# A minibinder against a bacterial nuclease-domain protein

A tryptophan near the target's C-terminus, its side chain the largest in the site, marked one edge of a surface rich in lysines and tyrosines. The target was a bacterial protein containing a Phage-Barnase-EndoU-ColicinE5/D-RelE like nuclease 3 domain, and the sequence used may cover just one domain. All structures and effects described here came from computation, not experiment.

Target sequence: MKNKVAVKMYEKYIKGTVEKEVVVDKLYLVTILTKAVIKGLNLSEDKVYLNTRVLKHLYDRKPAEEFECIICNLHKIVHYPDFVYKNKSPKRGDFCFTKKIKDTNYFCSIERGEDRMFIVTVFRIRKGKEGYIKNYELLWSWEDDVPPS

Starting binder: VTEEEMEEFRKSEEEFDRKIDKLIDEYEKLAEEAGPNINHADPKTPLGREHIKEFERLFKKYIEPFDHHPEYYQ

Here is the predicted structure of the unmutated complex.
Amino acid sequence: MKNKVAVKMYEKYIKGTVEKEVVVDKLYLVTILTKAVIKGLNLSEDKVYLNTRVLKHLYDRKPAEEFECIICNLHKIVHYPDFVYKNKSPKRGDFCFTKKIKDTNYFCSIERGEDRMFIVTVFRIRKGKEGYIKNYELLWSWEDDVPPS
Amino acid sequence: VTEEEMEEFRKSEEEFDRKIDKLIDEYEKLAEEAGPNINHADPKTPLGREHIKEFERLFKKYIEPFDHHPEYYQ
Repeated sequence: MKNKVAVKMYEKYIKGTVEKEVVVDKLYLVTILTKAVIKGLNLSEDKVYLNTRVLKHLYDRKPAEEFECIICNLHKIVHYPDFVYKNKSPKRGDFCFTKKIKDTNYFCSIERGEDRMFIVTVFRIRKGKEGYIKNYELLWSWEDDVPPS
Repeated sequence: VTEEEMEEFRKSEEEFDRKIDKLIDEYEKLAEEAGPNINHADPKTPLGREHIKEFERLFKKYIEPFDHHPEYYQ
């Protein structure tokens, strides 16, 4: 079992709960954004958080293999995104961080608060539905800045 | 982006993945000491700001040395 924030939260607060069971309200710092992403999105906050309510929602709603991939890789989706888009609807958060993991694109919606960034939801886009993000405004791409080797 | 640059990115991501495990192990001990009723790393409280400083210290210790290759993002 990997020692990741989302995995630990799952084990402590979510695992074994029934659908729609009210879980204890906890908020954890998942990771800190790279300077490249902070600059590219013109952010003043660099810390990204996950609460147990969001994690419970994912646990209840997502297929087990999708959920497992999410909690094991959330830190990478946020810290090393492939692309970041502006979300079309404020209710879905401000940004959509995307990363391909094992040939499947994962999308993580993040909302700006007054002093923190919050994960709102995470999901995969199945093959054949890649057009989901086609009309979103691209804000940042991993290819914009090629690092020195 | 060359194939060599892509391999370096993958190695950097793998190191990040391994090093985050060590960071979280140490940070979790601090969170446990704060007790079950405290939102961790809440910047609006003195205790939360102390937790943030410790997370940042651990991040610098374990992550930033390998994050010298985040240049493929900047």

The 74-residue binder presented two helices, a central loop and a C-terminal tail. It initially touched that tryptophan, target Trp142, with its N-terminal end. Every replacement was made in the binder, and each mutant was built on and compared with the running best.

## The central loop and the two ends of the binder

The first mutant carried serine in place of Asn39 and valine in place of Glu71. Its interface with the target was predicted to bind far better, and it became the running best. Ser39 only grazed target Leu27, where asparagine had packed, and Val71 gave up the contact with target Pro147.

Those local losses did not explain the gain, but the whole binder had shifted. Its N-terminal end left target Trp142, while its Asp21 paired with target Lys8 and its Ile24 settled against target Lys8 and Tyr28. The new seating may have mattered most.

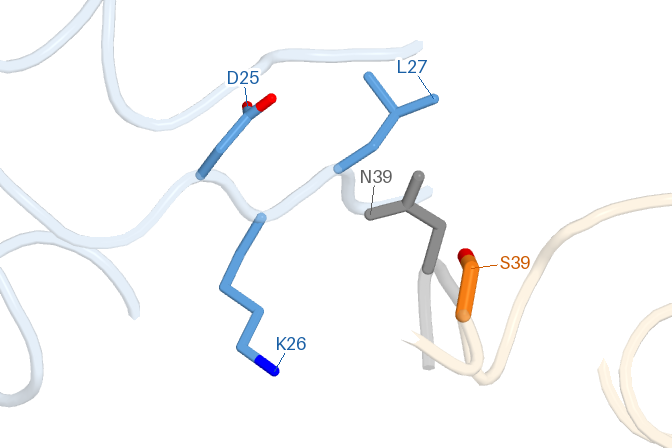
Serine in place of Asn39 near target Lys26 and Leu27, with the old side chain gray, the new one orange and target residues blue. Each close-up shows one of several predicted models, with close polar atoms joined by dashes; some don't hold up in repeat predictions, and the text doesn't count them.

Serine in place of Asp21, with tryptophan in place of Tyr73, was predicted to be favorable for binding, and both were carried forward. Ser21 traded a salt bridge to target Lys8 for a hydrogen bond. Tyr73 had rested on target Tyr80 and Trp142; the tryptophan kept the first contact and added a backbone hydrogen bond with target Lys99. Either replacement could have supplied the gain.

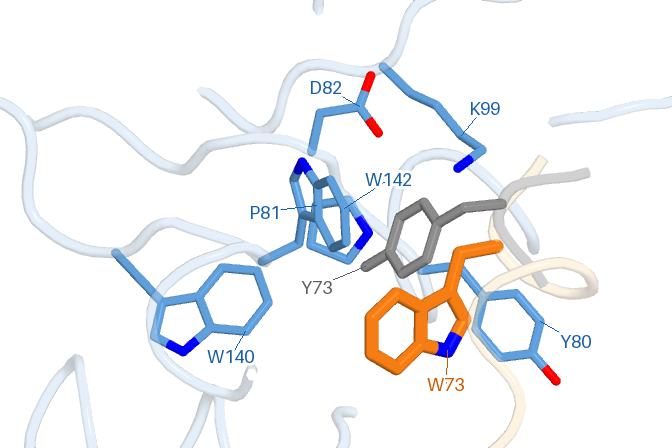
Tryptophan in place of Tyr73, with target Tyr80, Lys99 and Trp142.

## The faces presented to the target's strands

With aspartate in place of Ile52 and tyrosine in place of Phe59, the binder's predicted hold on the target was essentially unchanged, and neither was kept. Asp52 stayed against target Lys47, reached Leu29 and hydrogen-bonded to Tyr49. Tyr59 lay on target Ile32 and His79 just as phenylalanine had. Extra contacts did not automatically make a better design.

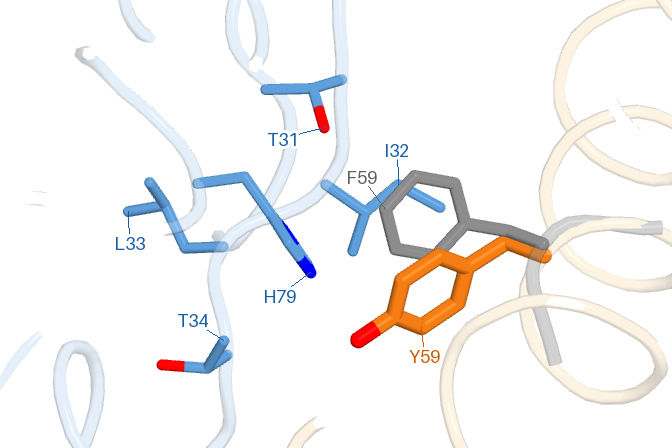
Tyrosine in place of Phe59, with target Ile32 and His79.

Tyrosine in place of Ile24, together with arginine in place of Phe55, sharply reduced predicted affinity, leaving no reliable model of the complex. Ile24 had nestled among target Val5, Lys8 and Tyr28, and Phe55 had covered target Leu29, Thr31 and Ile32. A charge on that largely nonpolar patch was a plausible cause, although the tyrosine could also have contributed.

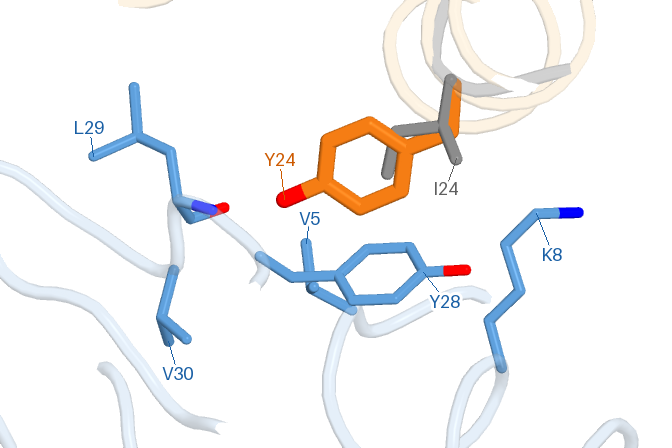
Tyrosine in place of Ile24, overlaid on the earlier pose, with target Val5, Lys8 and Tyr28.

As for tyrosine in place of Lys44, this mutant was expected to bind about as tightly as the running best and was set aside. Lysine had only brushed target Asp115, whereas tyrosine packed against it and formed a hydrogen bond. At an exposed loop, such a bond may merely replace one with water.

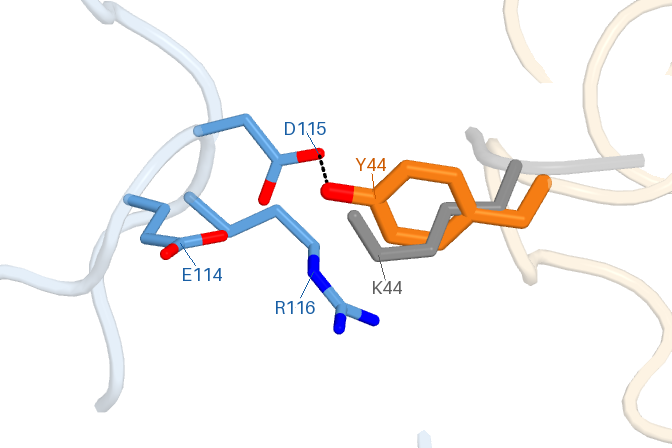
Tyrosine in place of Lys44, with target Asp115 and Arg116.

With phenylalanine in place of His51, the interface was predicted to bind better, and this mutant became the running best. Histidine had made no lasting contact, but phenylalanine packed against target Leu29, probably extending the nonpolar cover provided by binder Phe55. Elsewhere, binder Ser39 gained a hydrogen bond to the backbone of target Leu27, Asp42 paired with target Arg116, and Ile63 met target His79.

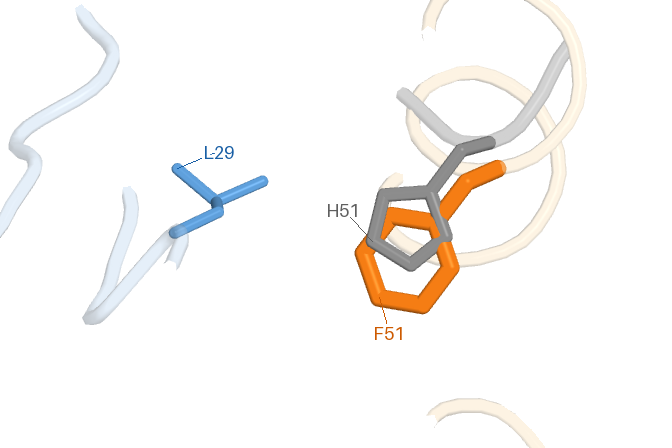
Phenylalanine in place of His51, with target Leu29.

## The polar rim and the aromatic contacts

Glycine in place of Asp17, with tyrosine in place of Glu28, was computed to be unfavorable for binding and was dropped. Glycine lost the salt bridge to target Lys4. Tyr28 of the binder still touched target Lys12 and Tyr13, but offered Lys12 a hydrogen bond instead of a salt bridge. Removing two acids opposite lysines may have been costly, and glycine also tends to destabilize helices.

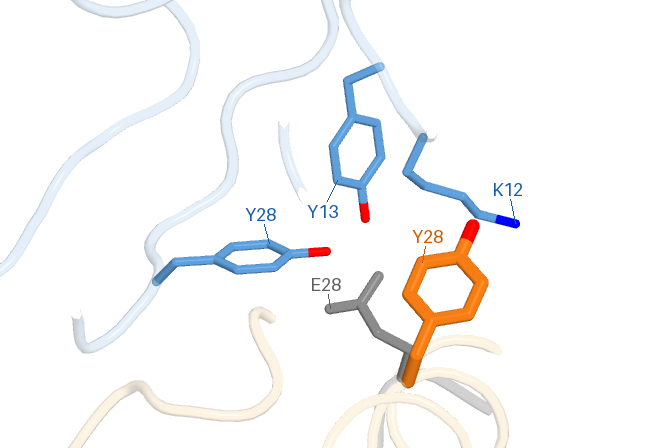
Tyrosine in place of Glu28, with target Lys12, Tyr13 and Tyr28.

Given isoleucine in place of Thr45 and histidine in place of Phe59, the binder's modelled hold stayed about the same, so the running best stood. Position 45 made no consistent contact either way. His59 kept target Ile32 but lost His79, suggesting that a smaller, more polar ring was tolerable there.

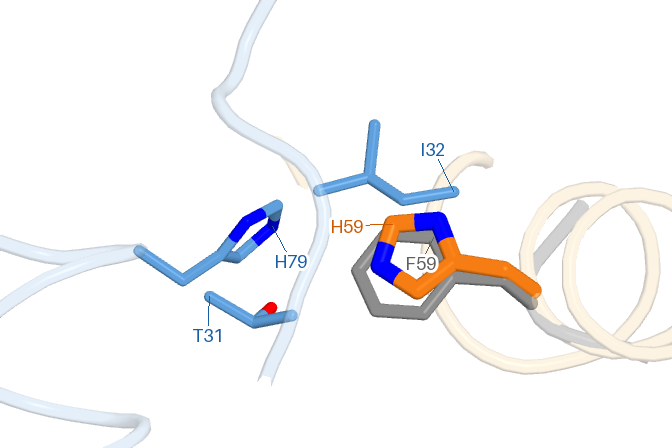
Histidine in place of Phe59, with target Ile32 and His79.

Serine in place of His40, combined with tryptophan in place of Pro70, reduced predicted affinity and was not retained. His40 had leaned on target Tyr28, and Pro70 on target Tyr80 and Trp142. Neither newcomer held a stable contact. Proline rings sit well against aromatic faces, and the larger tryptophan evidently did not reproduce that fit.

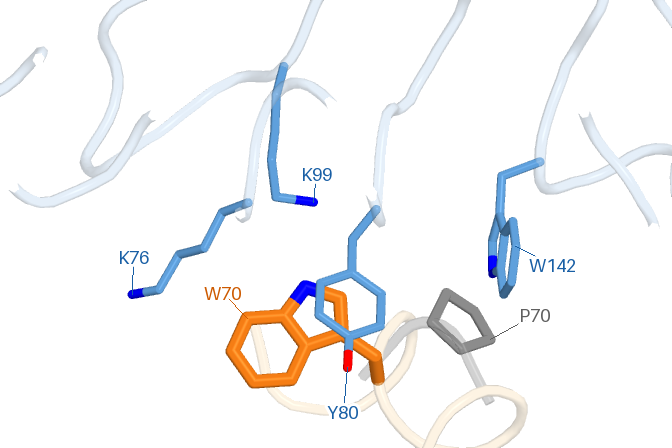
Tryptophan in place of Pro70, with target Tyr80 and Trp142.

The mutant with leucine in place of Phe51 was predicted to bind much more loosely and was discarded. The contact with target Leu29 disappeared, as did the bond from binder Ser39 to target Leu27 and a salt bridge from binder Glu32 to target Lys12. Hydrophobicity alone was apparently insufficient. Since histidine had also missed Leu29, the reach and broad nonpolar face of phenylalanine seemed to matter.

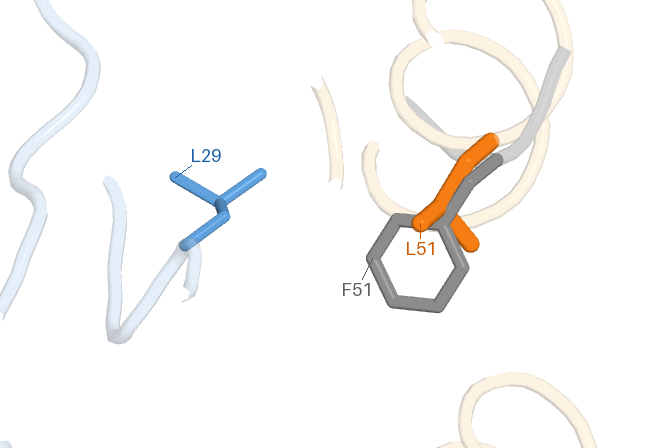
Leucine in place of Phe51, with target Leu29.

With tryptophan in place of Ile24 and glutamate in place of Asp67, the interface was predicted to bind no differently, and neither was adopted. Trp24 kept isoleucine's partners and added target Met9 and Lys12. Glu67 touched target Thr34 and His79 but lost the hydrogen bond to the latter. Position 24 thus had room for a large ring, which pointed toward Arg55 as the problem in the earlier pairing with Tyr24.

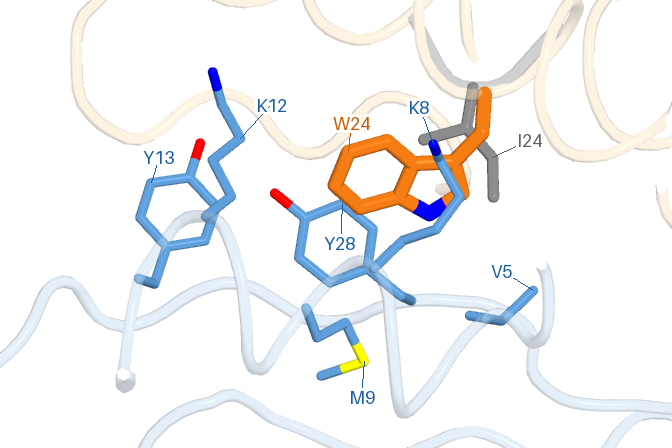
Tryptophan in place of Ile24, with target Val5, Lys8, Met9, Lys12 and Tyr28.

Isoleucine in place of both His40 and Pro70 was predicted to be unfavorable for binding and was left behind. Ile40 still met target Tyr28, while Ile70 retained target Tyr80 but lost Trp142. Binder Ile24 also slipped from target Val5 and Tyr28. Proline's rigidity may have helped position the tail, but positions 40 and 70 had again changed together, so their effects could not be separated.

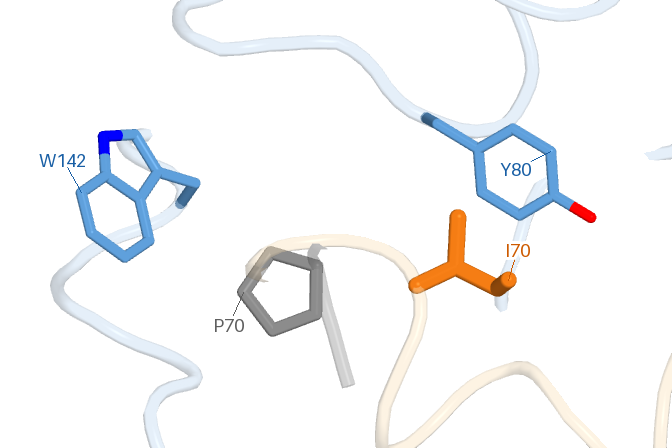
Isoleucine in place of Pro70, with target Tyr80 and Trp142.

## The acids of helix 1 and the packing of helix 2

With aspartate in place of Glu13 and tyrosine in place of Ile52, the binder's predicted hold was much weaker, and the pair was rejected. The shorter acid kept its salt bridge to target Lys4 but lost the hydrogen bond to His75. Tyr52 lay against target Lys47, as isoleucine had. Binder Ala41 gained contacts while Ser21, Glu32 and Ser39 lost some, suggesting that the binder had been nudged out of its seat.

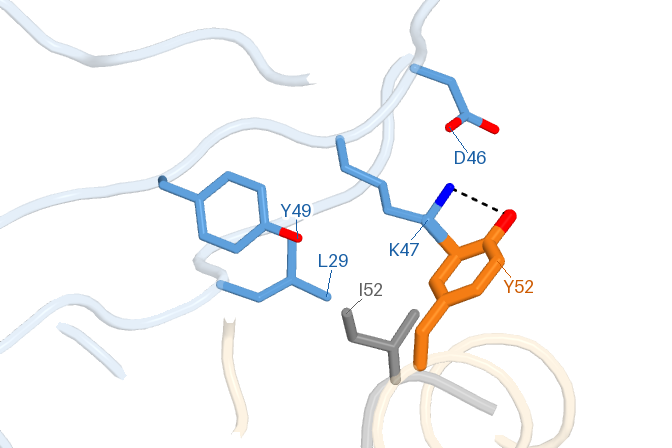
Tyrosine in place of Ile52, with target Leu29, Lys47 and Tyr49.

Glutamate in place of Asp17, with lysine in place of Phe55, greatly reduced expected affinity, and no dependable pose emerged. Glutamate preserved the charge that had paired with target Lys4, whereas lysine put a charge where a ring had covered target Leu29, Thr31 and Ile32. The resemblance to the Arg55 mutant made position 55 the likelier cause, though it was never changed alone.

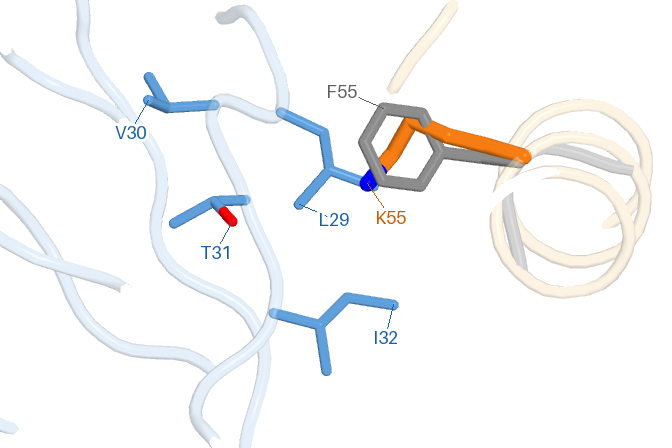
Lysine in place of Phe55, overlaid on the earlier pose, with target Leu29, Thr31 and Ile32.

A mutant with histidine in place of Asp17 and tryptophan in place of Phe59 was predicted to bind much like the running best, which stayed. His17 lost the salt bridge to target Lys4 but packed against Asn3, Lys4 and His75. Trp59 kept target Ile32 and His79. An acid at position 17 therefore looked dispensable, so its lost charge was probably not the whole explanation for the earlier glycine mutant.

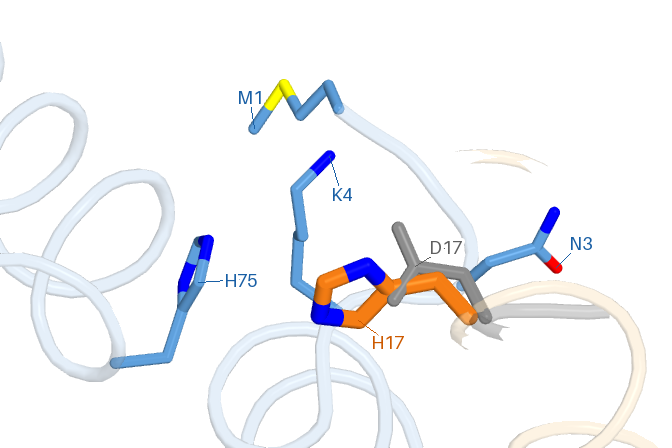
Histidine in place of Asp17, with target Asn3, Lys4 and His75.

With lysine in place of Glu28 and glutamate in place of Ala41, the interface was predicted to bind far worse, and both were dropped. Lys28 kept the hydrogen bond to target Tyr13 but brought a positive charge near target Lys12, its former salt-bridge partner. Glu41 exchanged a backbone hydrogen bond with target Tyr49 for contacts with target Tyr28 and the Leu29 backbone. Repulsion was a likely contributor, as was crowding in the loop.

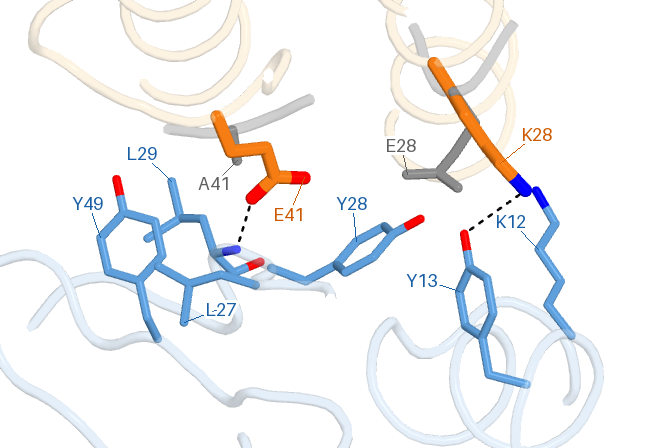
Lysine in place of Glu28 and glutamate in place of Ala41, with target Lys12, Tyr13, Tyr28, Leu29 and Tyr49.

Arginine in place of Asp25, with serine in place of Asp67, was computed to be roughly neutral for binding and was not kept. Arg25 turned a salt bridge with target Lys8 into a meeting of like charges. Ser67 preserved the hydrogen bond to target His79 but left Thr34. The contacts did not explain why this charge reversal was tolerated.

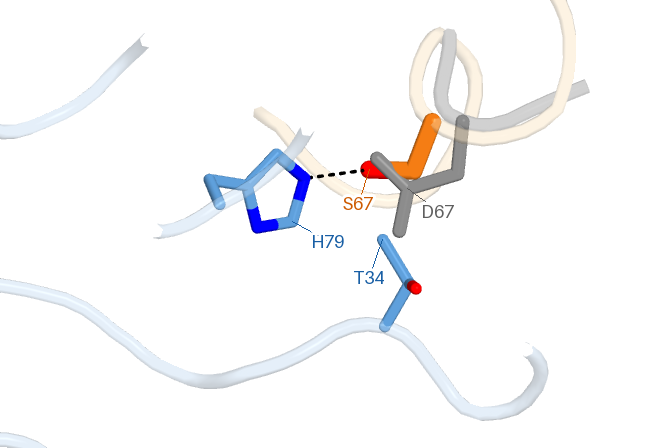
Serine in place of Asp67, with target Thr34 and His79.

With phenylalanine in place of Ile52, the binder's predicted hold was far weaker, and the running best remained. The ring added target Leu29 and Tyr49 to the existing Lys47 contact, yet binder Ser21, Ile24 and Glu32 lost contacts with target Lys8, Val5 and Lys12, respectively. The Tyr52 mutant had behaved similarly, while the smaller Asp52 had reached the same partners as phenylalanine without an evident penalty. Aromatic bulk here probably disturbed the seating of helix 1.

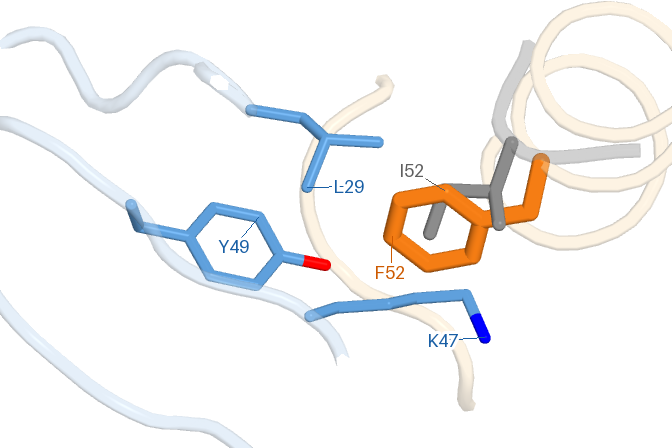
Phenylalanine in place of Ile52, with target Leu29, Lys47 and Tyr49.

## The whole interface

The overall best design carried Ser21, Ser39, Phe51, Val71 and Trp73. It was predicted to bind far better than the starting design, with a confidently modelled interface.

Final binder: VTEEEMEEFRKSEEEFDRKISKLIDEYEKLAEEAGPNISHADPKTPLGREFIKEFERLFKKYIEPFDHHPVYWQ

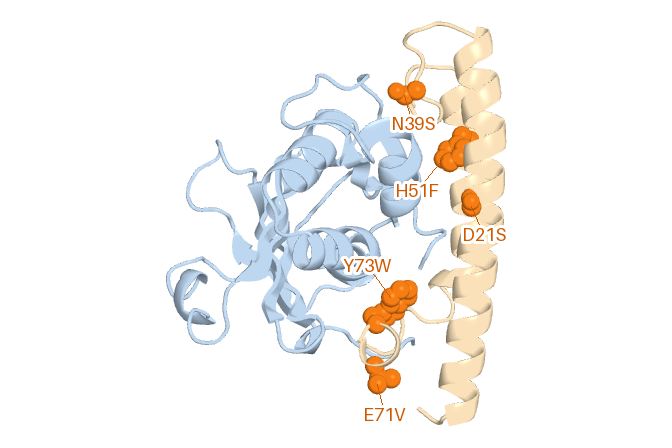
The final complex, with the target pale blue, the binder pale orange and side chains that differ from the start as orange spheres.

The predictions favored phenylalanines at binder positions 51 and 55, covering target Leu29, Thr31 and Ile32, with a modest side chain such as isoleucine at 52. Binder position 59 accepted several rings against target Ile32, and position 24 accepted isoleucine or tryptophan near target Val5 and Tyr28.

Around this core, they favored acids facing the target's lysines, particularly binder Glu28 opposite Lys12 and perhaps Glu13 opposite Lys4. They also supported keeping binder His40 and Ala41 in the central loop, and Pro70 and Trp73 beside target Tyr80, although that evidence came from paired replacements. Binder positions 17, 25, 44 and 67 allowed some variation.

The clearest things to avoid were leucine at binder position 51 and a large aromatic ring at 52, followed by positive charge at 55 and probably at 28. Throughout, the predictions favored side chains that preserved the fit of the whole binder over those that merely added local contacts.